# Nanobody substitutions at the interface with a putative glycosyl hydrolase

The target is a putative secreted glycosyl hydrolase protein from Gammaproteobacteria.

Target sequence: MADYTEGLANANRFEPGIITAGQPTAAQLEAAQAQGVKTVVNLRSDGEMKDFDEAALVKKTGMNYVHIPVAGPNDINEANARLLDEALVPGALPALVHCGSANRVGALIAYRARFIQHKNDHESMGLGIVAGLDPDGSLLDAVAQKIG

Starting nanobody, numbered sequentially along the chain: EVQLVESGGGLVQPGGSLRLSCAASGRTSSIRFMAWYRQAPGKGRELVAGITRKQIGLYADSVKGRFTISRDNAKNTLYLQMNSLRPEDTAVYYCAATLRRRLSRLQLREEDYNYWGQGTLVTVSS

Predicted starting complex, target first:
């Protein structure tokens, strides 16, 4: 899964087989499929504006589509972290995990690292930041409080 | 304009400790991330540790558990506490700072940092 991330908003090669990013375009989702992506995880809430029907597009391409709506800090929780963890099992990789700007992706990844993967609070927050959590934003503050 | 000045380097025996400091001056309110890099003789610079304004530290695998990065935002000073030093830690250590940017593995490259100090030499030798 080499470099389909060129042009993806706030994209990061988080781990082997896992790319985190902001909102991809329809063309970028098709490019991801063409380069072997198996799973798309979308954390955007139901009320967010979209230019296209992402679920329909992803399913039409044959990729797995997982929707875990995260509207705010209350959705950074154990239930959603477990859904994310299940979506990223080795058989589901390569995966693209996105929201609008990767901020919520980073937040949920930090929570998953802390409470599902049992990493310490400092390592978990670092992984969240690398995955897209805004290091100066209010969501970081909320996640830090939950984790520590 | 930001200026970074490192201090605290020196000669130390294996197993010893040193504390590096980096004083930032000038327009420091724009600094979001600070880091320590090191450059061993004949090698490129490598990230040692980085820290956000909110005190979240990131570490290279080779130094985890031995080094602690910290930051005093009121004094605009970055610190690196280096414990259990090894000969492989011998290098010139550089303080670096970057403007507001989201961290990613791509943004941890040395070319993404706006300001660099002059370096301070750490020699770990018996």
């Amino acid at each position: 899964m080499a470099d389909y991330t060129e042009g993806l908003a706030n994209a990061n090669r988080f781990e082997p087989g896992i790319i985190t990013a902001g909102q991809p375009t329809a063309a970028q989702l098709e490019a991801a499929q063409a380069q072997g992506v198996k799973t798309v995880v979308n954390l955007r809430s139901d009320g967010e504006m979209k230019d296209f029907d992402e679920a329909a597009l992803v399913k039409k391409t044959g990729m797995n589509y997982v929707h875990i709506p995260v509207a705010g800090p209350n959705d950074i929780n154990e239930a959603n972290a477990r859904l994310l963890d299940e979506a990223l099992v080795p058989g589901a990789l390569p995966a693209l995990v996105h929201c609008g700007s990767a901020n919520r992706v980073g937040a949920l990844i930090a929570y998953r690292a802390r409470f599902i993967q049992h990493k310490n609070d400092h390592e978990s927050m670092g992984l969240g930041i690398v995955a897209g959590l805004d290091p100066d934003g209010s969501l970081l503050d909320a996640v830090a409080q939950k984790i520590g | 304009e930001v200026q970074l000045v490192e201090s605290g380097g020196g000669l130390v025996q294996p197993g010893g400790s040193l504390r590096l400091s980096c004083a930032a001056s000038g327009r420091t309110s724009s600094i979001r991330f600070m880091a320590w890099y090191r450059q061993a003789p004949g090698k490129g610079r490598e990230l040692v540790a980085g820290i956000t304004r909110k005190q979240i530290g990131l570490y290279a695998d080779s130094v985890k558990g031995r080094f602690t990065i910290s930051r005093d935002n009121a004094k605009n000073t970055l610190y690196l506490q280096m414990n259990s030093l090894r000969p492989e830690d011998t290098a010139v250590y550089y303080c670096a700072a970057t403007l507001r940017r989201r961290l990613s593995r791509l943004q941890l490259r040395e070319e993404d940092y706006n300001y660099w100090g002059q370096g301070t030499l750490v020699t770990v030798s018996s």

All structures and effects on binding are computed, not measured.

## CDR1 and adjacent loops

In round 1, F33L and S104D together undermine the predicted interaction. In the starting design, binder Ser104 rests against target Asn12, while binder Phe33 has no stable partner. The variant cannot be placed reliably on the target, so contacts do not show which substitution is responsible.

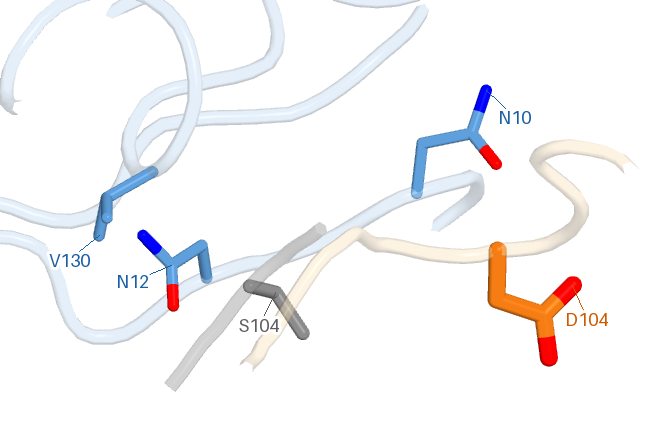
S104D overlaid on the earlier pose near target Asn10, Asn12 and Val130, with the old side chain gray, the new one orange and target residues blue. Dashes in these pictures mark polar contacts in a single prediction; the description keeps to bonds found in a majority of the models.

After R32W and L103F in round 2, modelled binding deteriorates. Binder Arg32 originally forms a salt bridge with target Asp136, and binder Leu103 grazes target Ile129 and Val130. No dependable binding mode emerges for the variant. Tryptophan cannot supply the charge pairing, although the bulkier phenylalanine may also contribute.

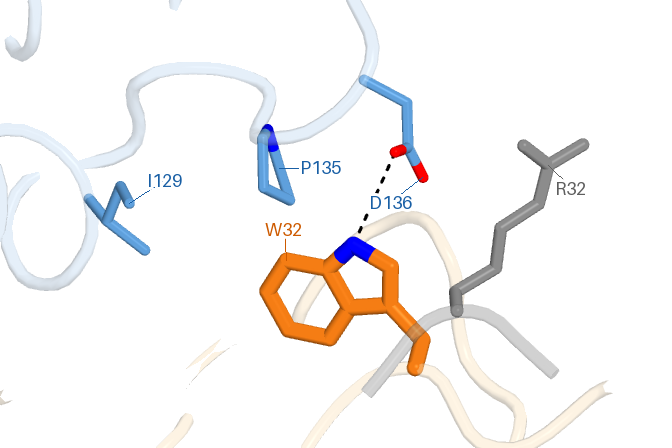
R32W beside target Ile129, Pro135 and Asp136.

## CDR2 and its neighbours

Round 3 combines R32Y and I56L, and the expected effect on affinity is detrimental. Tyrosine removes the charge facing target Asp136, while leucine reshapes a side chain that sits against target Met125, Ile129 and Leu140. The variant's position is uncertain, and either change could account for the loss.

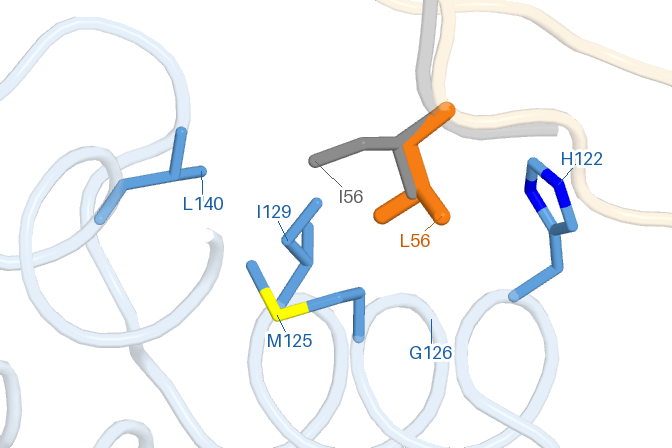
I56L overlaid on the earlier pose near target Met125, Ile129 and Leu140.

With T52E and R100Y in round 4, the complex is predicted to be looser than with the current lead. Binder Thr52 lies against target Pro135, whereas binder Arg100 makes no persistent contact. The variant has no clear placement, but adding a negative charge and removing a positive one may suit the target's acidic Asp134–Asp136 loop poorly.

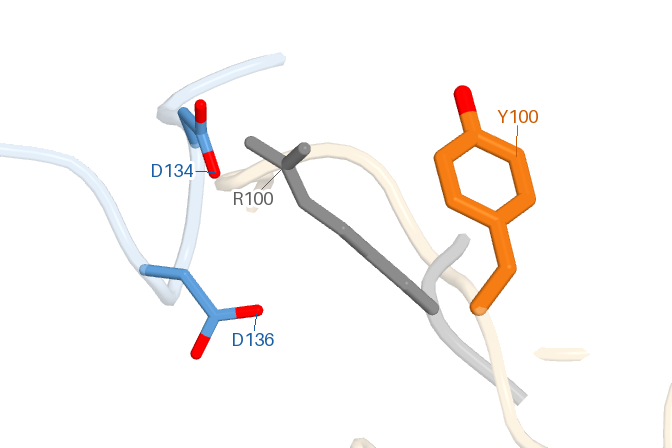
R100Y overlaid on the earlier pose near target Asp134 and Asp136.

In round 5, R32K and I56V make computed binding weaker, leaving the geometry unresolved. Lysine keeps the charge that pairs with target Asp136 but lacks arginine's broad hydrogen-bonding group. Valine offers less surface to the hydrophobic patch around target Met125. Either difference could matter.

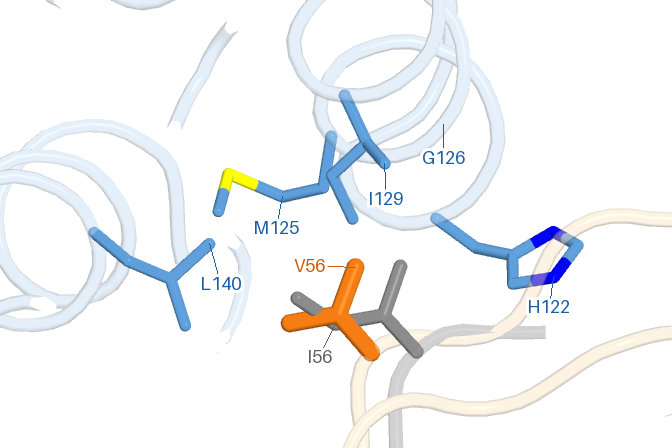
I56V beside target Met125, Ile129 and Leu140.

Round 6 pairs I56V with L103M, and the predicted interaction is undermined even with binder Arg32 intact. Both original side chains face target Ile129, and no trustworthy model shows where their replacements sit. The recurrence of valine casts suspicion on it, without excluding the flexible methionine.

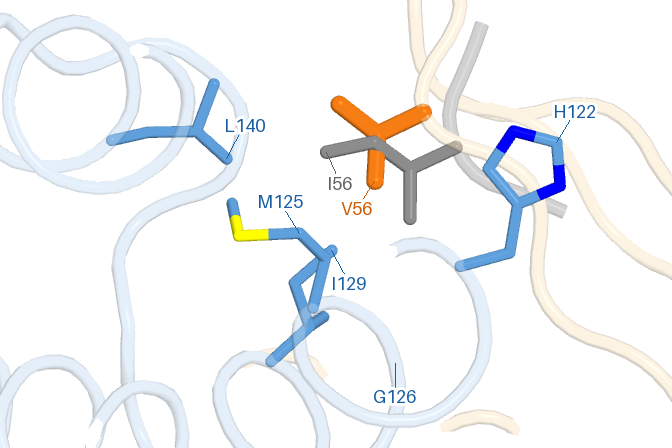
I56V with target His122, Met125, Gly126, Ile129 and Leu140.

After I56L and L103I in round 7, modelled binding deteriorates and the orientation is again uncertain. These substitutions only move a branch point in each side chain, which suggests that shape matters around target Ile129, beyond hydrophobicity alone. The starting design remains the current lead.

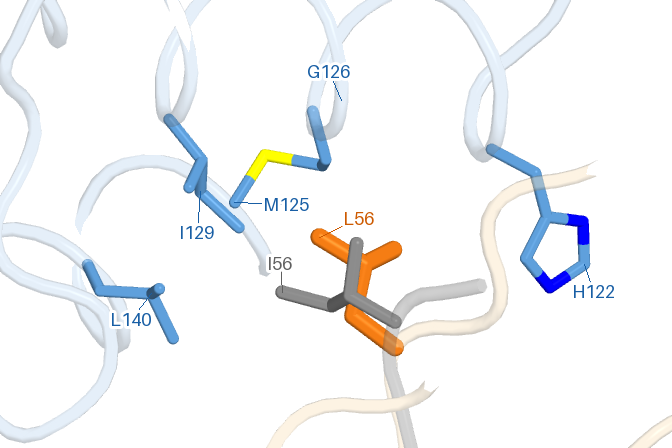
I56L beside target Met125, Ile129 and Leu140.

## Along CDR3

Round 8 combines L103I and L106D, with a beneficial effect on expected affinity. Where binder Leu103 only brushes the surface, Ile103 settles against target Ile129 and Pro135. Binder Leu106 has no lasting partner, but Asp106 lies against target Arg13 and forms a salt bridge with it. Binder Lys54 also shifts its packing from target Leu140 to Asp136.

Closer packing and the new charge pair plausibly both help, and both substitutions are carried forward. The presence of L103I here also points to I56L as the likelier liability in round 7.

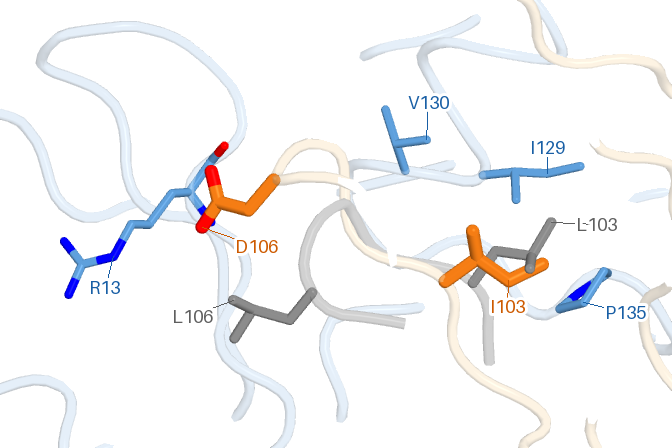
L103I and L106D with target Arg13, Ile129, Val130 and Pro135.

With L99P and D112N in round 9, the modelled complex is likely tighter than with the current lead. Neither position engages the target consistently, before or after. Binder Asp106 loses its packing against target Arg13 but keeps the salt bridge. Contacts do not explain the gain, though proline might stiffen the loop and asparagine removes a negative charge. Both are retained.

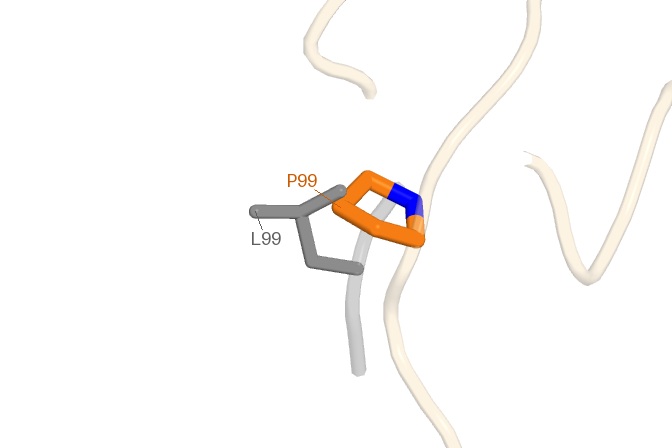
L99P, with no target residue near enough to be drawn.

In round 10, E111G alone makes predicted binding much stronger, and this variant becomes the current lead. Neither glutamate nor glycine holds a contact here. Elsewhere, binder Arg105 gains packing against target Phe14, while binder Ile103 and Ser104 lose theirs against target Ile129 and Asn12, respectively. The benefit appears indirect: glycine may let CDR3 settle differently, or the loss of negative charge may favor approach to an acidic surface.

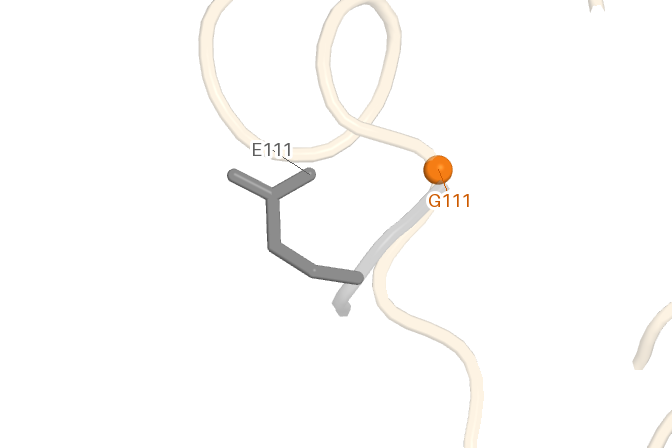
E111G with the old binder overlaid on the new pose and no target residue near enough to be drawn.

## Target-facing side chains of CDR2 and CDR3

Round 11 introduces R53G and I56Y, which severely undermine the computed interaction. In the current lead, binder Arg53 forms a salt bridge with target Asp136, whereas glycine offers only a backbone hydrogen bond. Binder Ile56 now contacts target Met125 and Ile129, and tyrosine trades Ile129 for Ala144. Binder Arg101 also loses packing against target Asp134. Both lost charge pairing and altered hydrophobic fit are plausible causes.

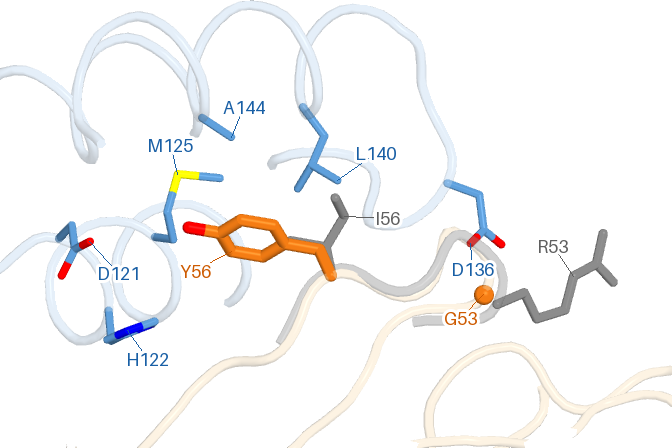
I56Y and R53G near target Met125, Asp136, Leu140 and Ala144, with the old binder overlaid on the new pose.

After L58R and I103N in round 12, predicted binding deteriorates sharply. Binder Leu58 covers target Gly126, and binder Ile103 skims Ile129 and Val130 on the same target helix. The variant yields no reliable arrangement, perhaps because charged or polar groups are costly to bury against this nonpolar stretch.

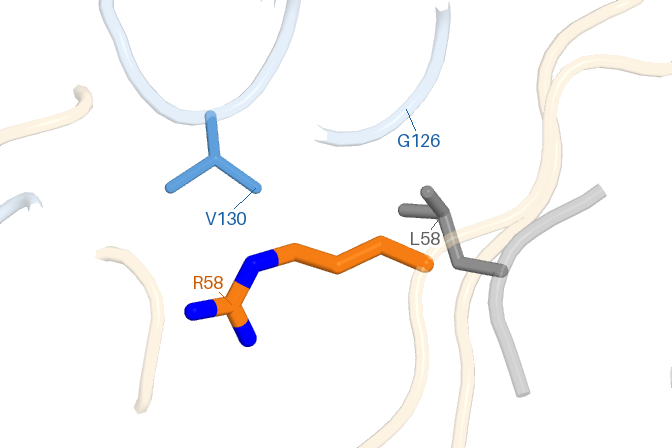
L58R beside target Gly126 and Val130.

For I56Y with R105W in round 13, the expected effect on affinity is strongly detrimental. Binder Tyr56 reaches target Met125, Leu140 and Ala144, again giving up Ile129. Binder Trp105 preserves arginine's packing against target Phe14 and Val130 but loses its hydrogen bond to the Phe14 backbone. Added aromatic surface apparently fails to replace these specific contacts, although the two effects cannot be separated.

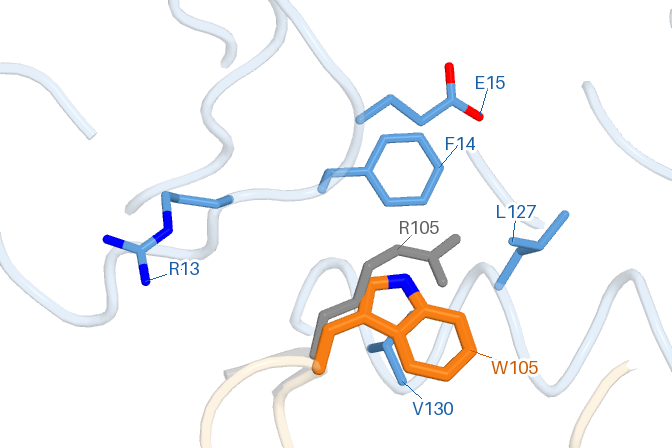
R105W among target Arg13, Phe14, Glu15, Leu127 and Val130.

With the reversion I103L in round 14, the complex is predicted to be far looser than with the current lead. Both side chains make only glancing contact with target Ile129 and Val130, and leucine also brushes target Asn12. Binder Lys54 even gains a hydrogen bond to the backbone of target Gly137. These contacts do not explain the loss, but the single substitution isolates a preference for isoleucine in this background. Its branching next to the backbone may help shape CDR3.

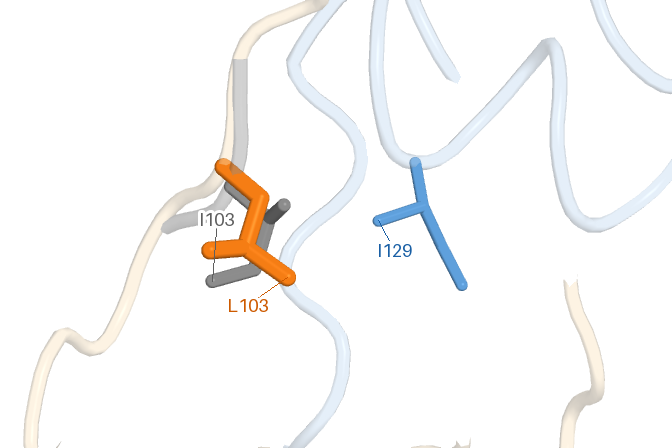
I103L beside target Ile129.

In round 15, L58D and R105G make modelled binding much weaker, with no well-defined complex. Aspartate puts a charge where leucine covers target Gly126. Glycine removes the side chain that hydrogen-bonds to target Phe14 and lies against Phe14 and Val130. Either change could be costly.

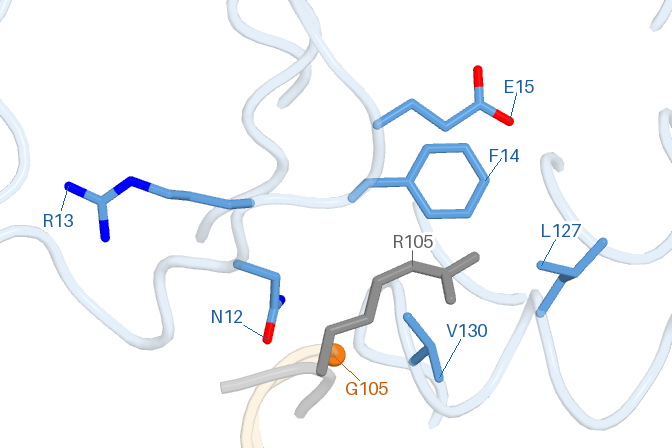
R105G near target Asn12, Phe14, Leu127 and Val130.

## The assembled interface

The best design is the lead from round 10, carrying L99P, L103I, L106D, E111G and D112N. It is predicted to bind far better than the starting nanobody, and its interface is modelled with confidence.

Final sequence: EVQLVESGGGLVQPGGSLRLSCAASGRTSSIRFMAWYRQAPGKGRELVAGITRKQIGLYADSVKGRFTISRDNAKNTLYLQMNSLRPEDTAVYYCAATPRRRISRDQLREGNYNYWGQGTLVTVSS

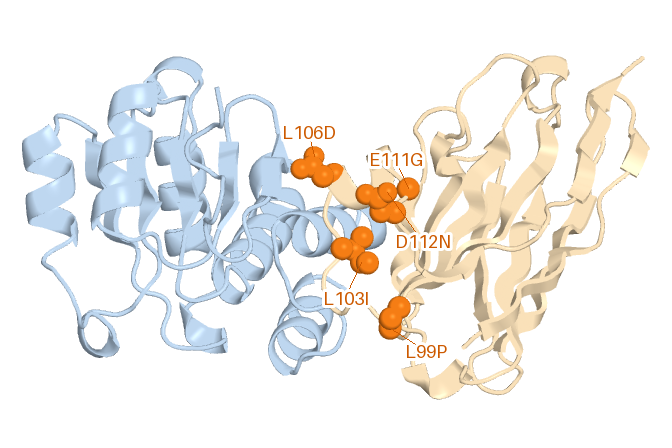
The whole final complex, with the target pale blue, the binder pale orange and side chains that differ from the start as orange spheres.

The predictions favor positive side chains facing the target's acidic residues. Binder Arg32 and Arg53 pair with target Asp136, binder Arg101 with target Asp134, binder Lys54 with target Asp141, and the binder's framework Lys64 with target Glu123. Binder Arg102 hydrogen-bonds to the target backbone at Ser101 and Gly132, as binder Arg105 does at Phe14. Target Arg13 instead suits an acidic partner, supplied by binder Asp106, although binder Arg109 leaves a like charge nearby.

Along the target's nonpolar helix face, the models favor binder Ile56, Leu58 and Ile103, with the small binder Thr52 against target Pro135 in the adjoining loop. Away from direct contact, they favor Gly111 and the Pro99–Asn112 pair in CDR3. Only Ile103 and Gly111 are supported by single substitutions, so the other preferences rest on paired changes or contacts alone.

The predictions argue against leucine at binder position 103 and, more tentatively, against reshaping Ile56, placing a charge at position 52 or 58, or replacing the binder arginines that engage target Asp136 and Phe14.